# A nanobody against archaeal ribonuclease P protein component 4

Target, archaeal ribonuclease P protein component 4: MREERQRALRLVKKVLDFAETIHPEDSEKAVEAVRIAMRIAQKTRLRLPTYLRRRFCRKCGTPWTGPSTVSVRVRGNRATHVVVRCKKCGHTRRFYALKKRGKHPNPPS

Starting nanobody (both chains are numbered sequentially): EVQLVESGGGVVQPGGSLRLSCAASGSVFKYSDMAWYRQAPGKQRELVALIWSFGAGDSADSVKGRFTISRVNAKDTVYLQMNSLRPEDTALYYCYMEDGGYYEGYDYWGQGTLVTVSS

Modelled complex:
């Protein structure tokens, strides 16, 4: 249901906000909150938008709140790409730099 | 509609500094990832720096240590601080946004602001 996914999205946002707030004081509770957010999305078949997927490590559940928890590096060896590494567990993702043409220049007003 | 407006370009001597700004409207800026690209005459457009919605970012190797990207979400604005400028930094600089909110997956470009580094 569209309404169920919208409610789930709002809940996931709140749970991730909580995780970021508590992380400096109780990192294990923060990780558990992130895992709860992931389970909510899975159960409701909510595909998380990119900005939420980039707030945490999908492998270990560490909230990514800044340079102390995640590194983001631009590499230009063969093709320009971005390397993202979780500083807690070392999980690494790579993706290429964006390919230059926008999909849609203007959303509806 | 989403609009990106760059400013801060101009003519500067080698070794000088400039600060580019890009103001976004028509989006939920705090959910969007931002970047700066540049294109010099006869060259391909290249990524200069990127910054995620909550502040993790980096500059490309060609400008690392000289250019710093930053953002102020309360002002819907991303900046590029350009120090120790060199003639090879001469280019049209474009602000780029990947919308992480309303139209997730859409990307937007500014019109560009010209930076000329010459003696």

All structures and outcomes here are computational predictions, untested by experiment.

## Ser53→Gly/Tyr108→Asn

This mutant, carrying Ser53→Gly/Tyr108→Asn, is predicted to outperform the starting nanobody in binding. Ser53 in CDR2 only grazes target Tyr51, and Tyr108 in CDR3 rests against target Pro105. Neither replacement keeps a lasting contact.

The nanobody settles differently: its Phe29 replaces its Tyr31 against target Tyr51, and framework Leu47 reaches target Ala97, while some CDR2 packing is lost. Glycine's flexibility might permit this adjustment, but the substitutions cannot be credited separately. Both carry forward into the template, the best design so far.

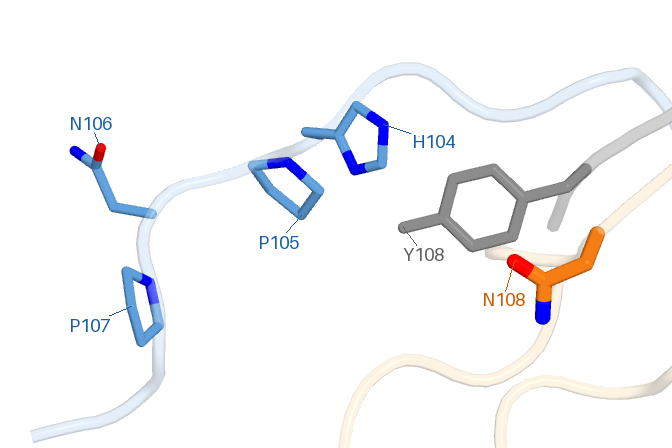
Tyr108→Asn near target His104 to Pro107, with the old side chain gray, the new one orange and target residues blue. In every panel, a dashed line is a polar contact in that particular model; some don't hold up in repeat predictions, and the text doesn't count them.

## Tyr103→Gln/Tyr106→Trp

Tyr103→Gln/Tyr106→Trp is predicted to leave the binder about as potent as the template. Both CDR3 tyrosines touch the target's C-terminal tail, Tyr103 at Pro107 and Pro108, and Tyr106 at His104. Neither glutamine nor the larger tryptophan maintains these contacts, suggesting that they contribute little. The template is unchanged.

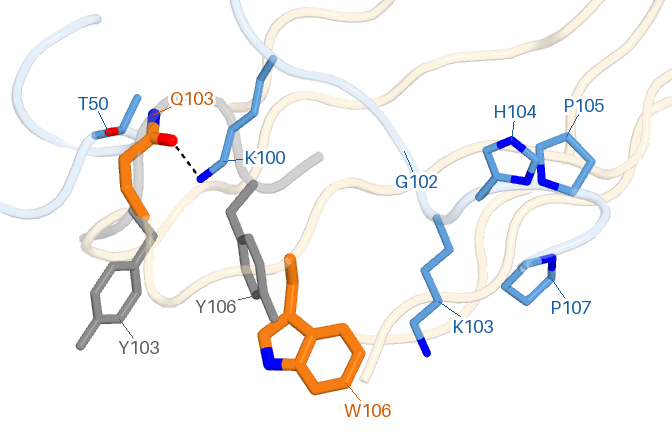
Tyr103→Gln/Tyr106→Trp, with target Thr50, Lys100 and tail residues including His104 and Pro107.

## Asp107→Glu

Think of Asp107→Glu as a predicted downgrade to binding. In CDR3, Asp107 brushes target Lys99. Glutamate keeps the charge and reaches one carbon farther, yet only skims Lys99 and Arg101. The binder moves, and its Tyr31 displaces its Phe29 at target Tyr51. These contacts do not clearly explain the loss, and the template keeps aspartate.

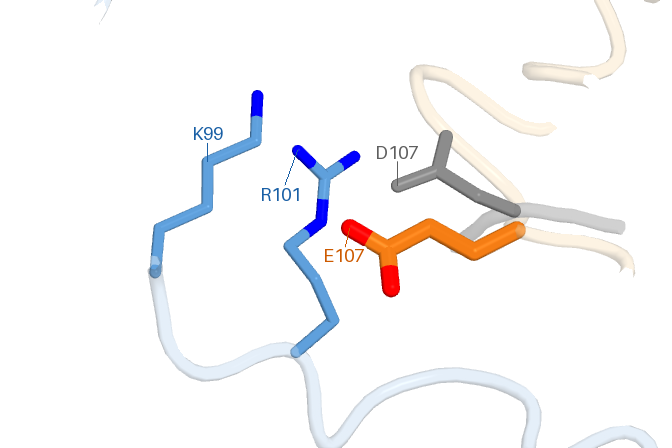
Asp107→Glu beside target Lys99 and Arg101.

## Gly55→His/Gly57→Ser

Predicted binding with Gly55→His/Gly57→Ser holds roughly steady. Both CDR2 glycines lie at the edge of contact. His55 hydrogen-bonds to the backbone of target Arg54 and Trp64 and lies against Trp64, Gly66 and Val70, while Ser57 only brushes target Val72.

As the binder repositions, however, its Phe54 leaves target Trp64 and Thr65, and its Gly101 loses a backbone hydrogen bond to target Thr50. The gains and losses may cancel, so judge a new contact alongside whatever it displaces. The template retains both glycines.

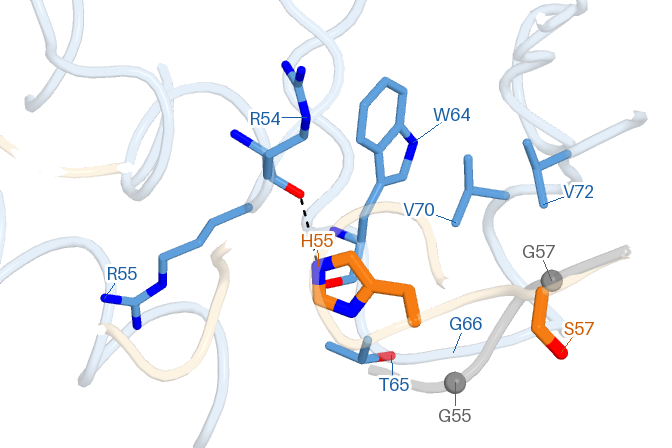
Gly55→His/Gly57→Ser, with target Arg54, Arg55, Trp64 to Gly66, Val70 and Val72.

## Phe54→Tyr/Ala56→Met

Phe54→Tyr/Ala56→Met, compared with the template, is predicted to reduce affinity. Phe54 in CDR2 contacts target Glu20, Trp64 and Thr65. Tyrosine adds a hydrogen bond to Glu20 but gives up Trp64. Met56 keeps alanine's contacts with target Val70 and Val72 and extends to Gly66 and Pro67.

Elsewhere, binder Gly100 loses its backbone hydrogen bonds to target Thr50 and Tyr51, and binder Phe29 leaves Tyr51. Added bulk in CDR2 may disturb the fit of the other loops, though either substitution could be responsible. Neither is kept.

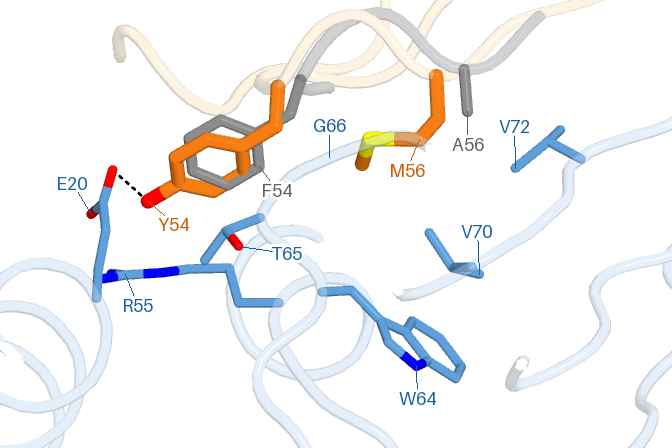
Phe54→Tyr/Ala56→Met, with target Glu20, Arg55, Trp64 to Gly66, Val70 and Val72.

## Tyr103→Asp/Tyr106→Gly

The mutant carrying Tyr103→Asp/Tyr106→Gly roughly matches the template in predicted binding. Contacts with target His104, Pro107 and Pro108 disappear again, this time with an acid and a glycine replacing the rings. Such different replacements giving the same result strengthens the inference that touching the tail is dispensable. The template stays as it is.

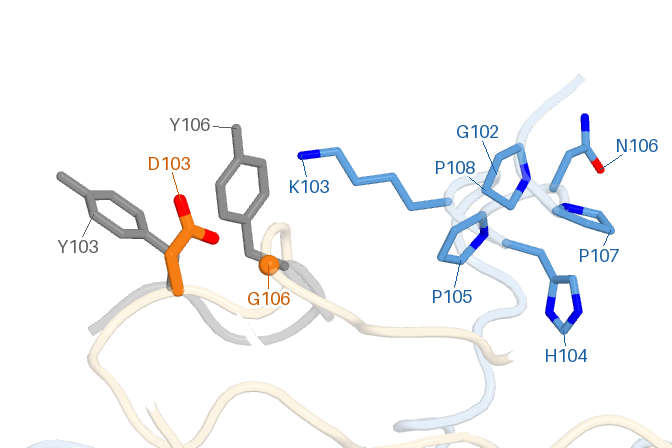
Tyr103→Asp/Tyr106→Gly near target Gly102 to Pro108.

## Trp52→Phe

Trp52→Phe is predicted to make the binder more potent than the template. This CDR2 tryptophan sits among target Arg54, Trp64, Val72, Val84 and Phe95. Phenylalanine gives up Trp64 and Phe95, keeps the others and adds Val82, placing its ring against a cluster of valines on the target's strands.

The binder reseats itself. Its Leu50 regains target Val74, while its Phe54 returns to target Arg54 and forms a backbone hydrogen bond with target Gly66, although a few other contacts lapse. The smaller ring probably suits this hydrophobic patch while letting its neighbors fit better. Phe52 joins the template.

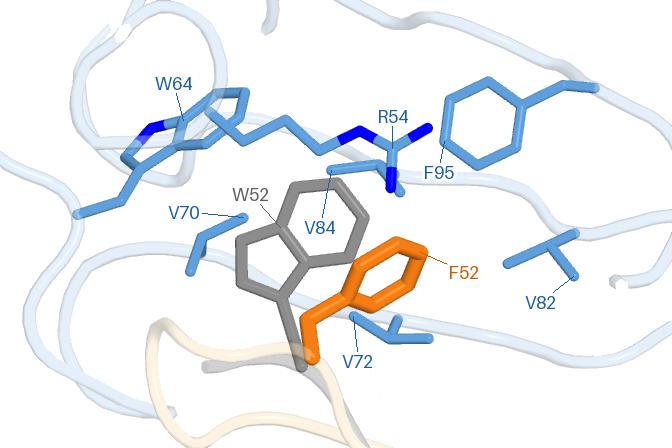
Trp52→Phe among target Arg54, Trp64, Val70, Val72, Val82, Val84 and Phe95.

## Asp58→Ser/Tyr106→Arg

Asp58→Ser/Tyr106→Arg is best read as neutral for predicted binding. Asp58 in CDR2 lies along target Val72, Arg73 and Val74 and hydrogen-bonds to the Val74 backbone. The shorter serine loses Val74 altogether. Binder position 106 has no persistent partner with either side chain.

Meanwhile, binder Tyr102 moves from target Arg47, Leu48 and Pro49 to Tyr51, and binder Tyr94 meets target Pro107. These changes could mask a cost of losing the hydrogen bond. The mutant is not adopted.

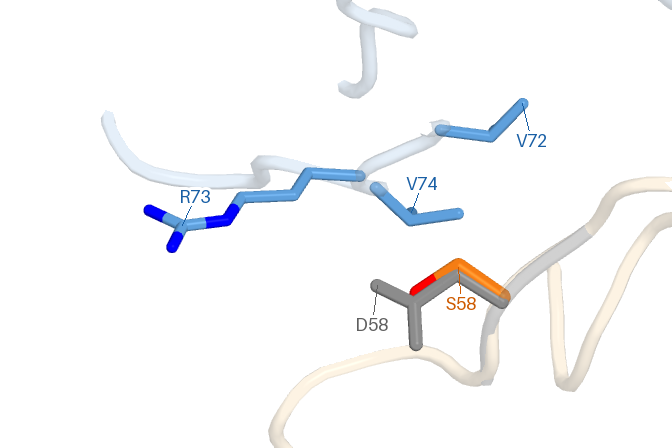
Asp58→Ser beside target Val72, Arg73 and Val74.

## Tyr102→Ser

With Tyr102→Ser, modelled binding stays about level. Tyr102 in CDR3 covers target Arg47 to Pro49 and hydrogen-bonds to the Arg47 backbone, whereas serine only grazes target Tyr51.

In the altered pose, binder Tyr103 takes over the bond to Arg47 and the contact with Pro49, while binder Gly100 loses its backbone bonds to target Thr50 and Tyr51. One tyrosine appears able to stand in for its neighbor. The template keeps Tyr102.

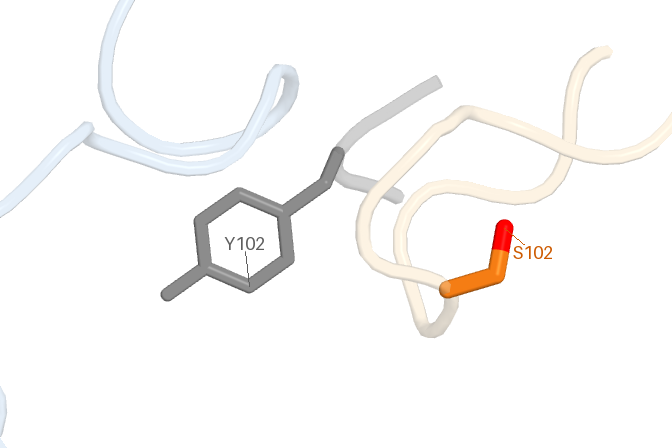
Tyr102→Ser, with the old binder laid onto the new pose and no target residue near enough to draw.

## Asp33→Ile/Tyr102→His

Asp33→Ile/Tyr102→His is predicted to roughly preserve the template's affinity. Asp33 in CDR1 forms a salt bridge with target Arg54 and touches target Leu98. Isoleucine contacts both but cannot pair with the charge. His102, like serine, only skims target Tyr51, and binder Tyr103 again moves in, here against target Leu48 and Pro49.

The binder shifts and sheds some CDR2 contacts. The salt bridge seems replaceable in this combination, perhaps because isoleucine offers nonpolar contact instead. Neither substitution carries forward.

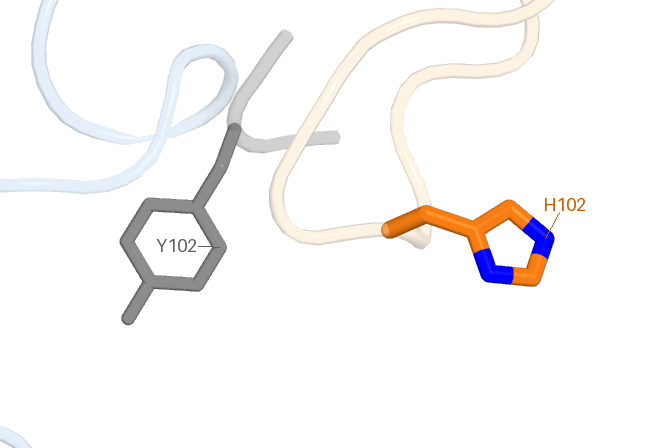
Tyr102→His, with the old binder overlaid on the new pose and no target residue within drawing range.

## Glu98→Trp/Asp107→Glu

Carrying Glu98→Trp/Asp107→Glu, this mutant outperforms the template in predicted binding. Glu98 in CDR3 makes only glancing contact with target Leu98, whereas tryptophan lays its broad ring against Thr50 on a target helix. Binder position 107 trades contact with target Arg101 for a faint touch on Lys103. As the pose adjusts, binder Tyr102 moves from target Arg47, Leu48 and Pro49 onto Tyr51.

Since Asp107→Glu alone was unfavorable earlier, tryptophan is the more plausible source of the gain. That earlier template differed, however, and Glu98→Trp is never tested alone. Both substitutions enter the template.

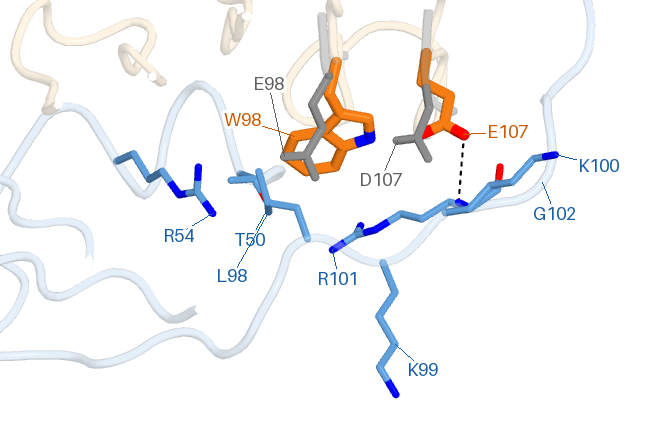
Glu98→Trp/Asp107→Glu, with target Thr50, Arg54 and Leu98 to Gly102.

## Asp58→Ser

Asp58→Ser on its own is expected to leave the binder less potent than the template. Serine again keeps target Val72 and Arg73 but loses both the contact with Val74 and the bond to its backbone. Binder Leu47 now touches Val74, apparently without making up the difference.

Aspartate's carboxylate is well suited to accepting a hydrogen bond from an exposed strand edge. The earlier neutral result, obtained with Tyr106→Arg on another template, suggests that the cost of losing it depends on context. Asp58 stays.

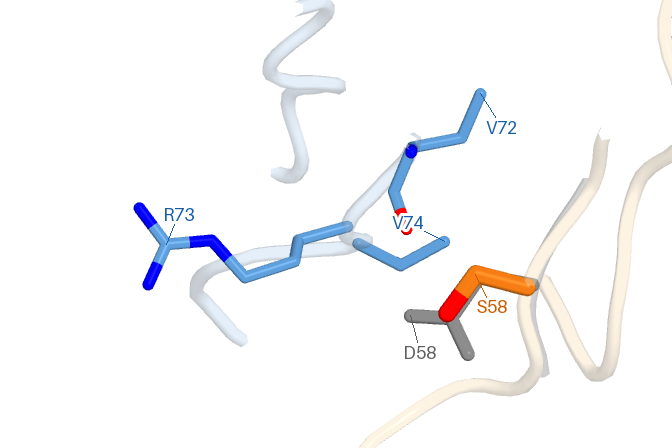
Asp58→Ser alongside target Val72 to Val74.

## Val28→Ile

Think of Val28→Ile as a neutral substitution for predicted binding. Neither side chain at this CDR1 position stays in contact with the target, so the extra carbon has little to act on. The template keeps valine.

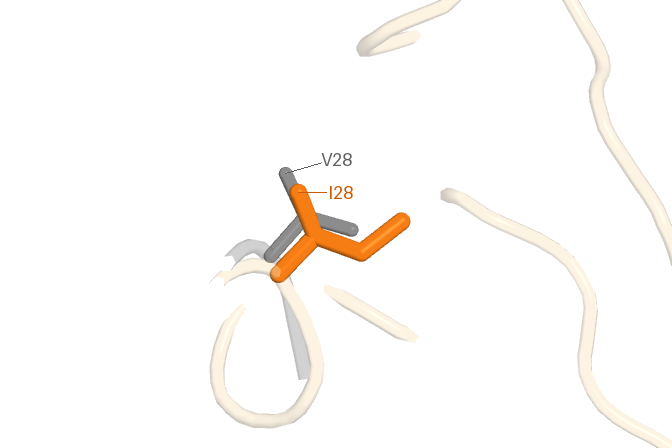
Val28→Ile, with no target residue close enough to show.

## Asp58→Ser/Tyr103→Ile

Predicted binding with Asp58→Ser/Tyr103→Ile worsens. Ser58 once more loses target Val74. Binder Tyr103 has no regular partner in this template, but isoleucine reaches target Phe95, Tyr96 and Ala97 and forms a backbone hydrogen bond with Tyr96.

The binder shifts, and both its Trp98 and its Gly100 let go of target Thr50. The new CDR3 contacts thus replace existing ones and fail to rescue a substitution already unfavorable on this template. The mutant is set aside.

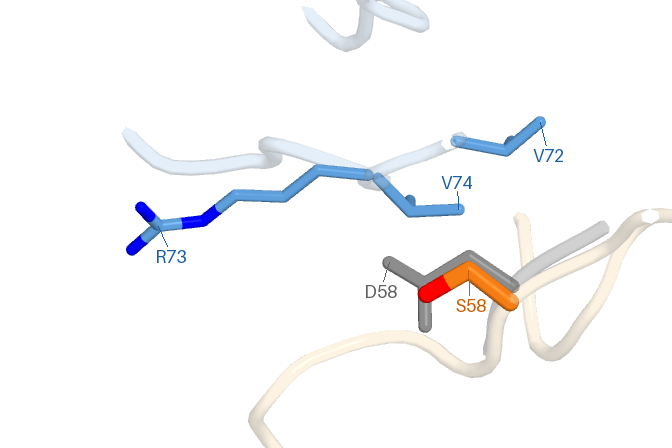
Asp58→Ser next to target Val72, Arg73 and Val74.

## Asp33→Pro

Relative to the template, Asp33→Pro is predicted to lower affinity. Proline still touches target Arg54 but forms no salt bridge. The binder moves, gaining contacts through Val28, Tyr31 and Tyr37, while its Leu50, Phe52 and Phe54 lose target Val74, Val82 and Arg54, respectively.

The isoleucine mutant lost the same salt bridge and these same CDR2 contacts without an evident penalty, so those losses are an incomplete explanation. Proline's rigid backbone, which lacks an amide hydrogen, may matter, as may the different template. Asp33 is retained.

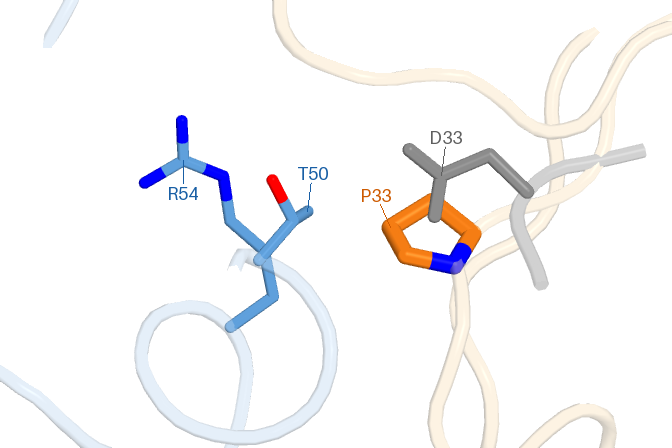
Asp33→Pro near target Thr50 and Arg54.

## Ala56→Ser

The mutant carrying Ala56→Ser is predicted to bind about as well as the template. Ala56 in CDR2 nestles against target Pro67 and Val70. Serine exchanges Pro67 for Val72 and hydrogen-bonds to the backbone of target Gly66 and Val70. Those bonds may only repay the cost of removing its hydroxyl from water. The template keeps alanine.

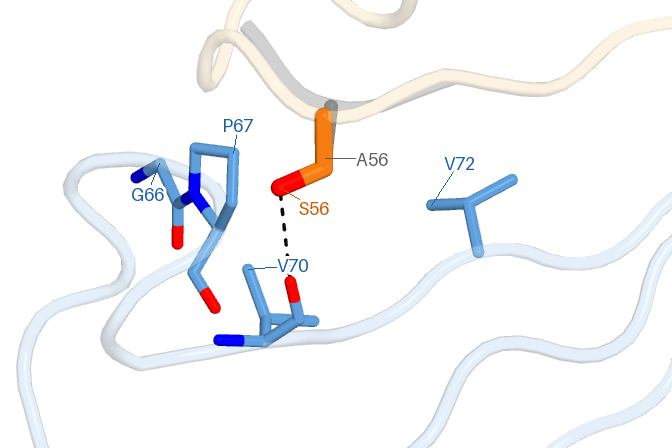
Ala56→Ser beside target Gly66, Pro67, Val70 and Val72.

## The final design

The best design combines Trp52→Phe/Ser53→Gly/Glu98→Trp/Asp107→Glu/Tyr108→Asn. It is predicted to bind far better than the starting nanobody, and its interface is modelled with confidence.

Final sequence: EVQLVESGGGVVQPGGSLRLSCAASGSVFKYSDMAWYRQAPGKQRELVALIFGFGAGDSADSVKGRFTISRVNAKDTVYLQMNSLRPEDTALYYCYMWDGGYYEGYENWGQGTLVTVSS

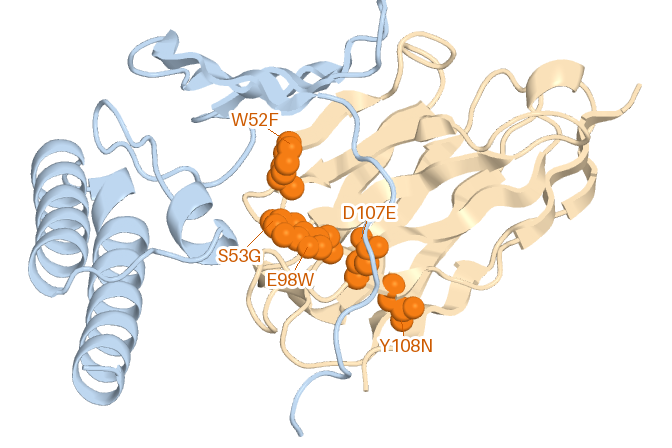
The final complex, with the target pale blue, the binder pale orange and side chains differing from the start as orange spheres.

## What this target wants from a binder

The predictions favor a hydrophobic CDR2 against the target's valine-rich strands. Phenylalanine is preferred over tryptophan at binder position 52, facing target Val72, Val82 and Val84. Binder Leu50 covers target Val74, and binder Phe54 spans target Arg54, Trp64, Val70 and Val72. A small residue, alanine or serine, suits binder position 56.

Two acids supply polar contacts: binder Asp58 bonds to the target's Val74 backbone, and binder Asp33 pairs with target Arg54, although isoleucine was tolerated there in one combination. At target Thr50 and Tyr51, the favored design uses the aromatic side chains of binder Tyr31, Trp98 and Tyr102, plus backbone hydrogen bonds from Gly100. Binder positions 28, 102, 103 and 106 tolerate change, and contacts with the target's tail appear optional.

The predictions argue against serine at binder position 58, proline at 33, the bulkier Tyr54/Met56 pair, and Asp107→Glu by itself on the template where it was tried. More broadly, they favor new contacts only when the existing fit to the strands and the Thr50 helix is largely preserved.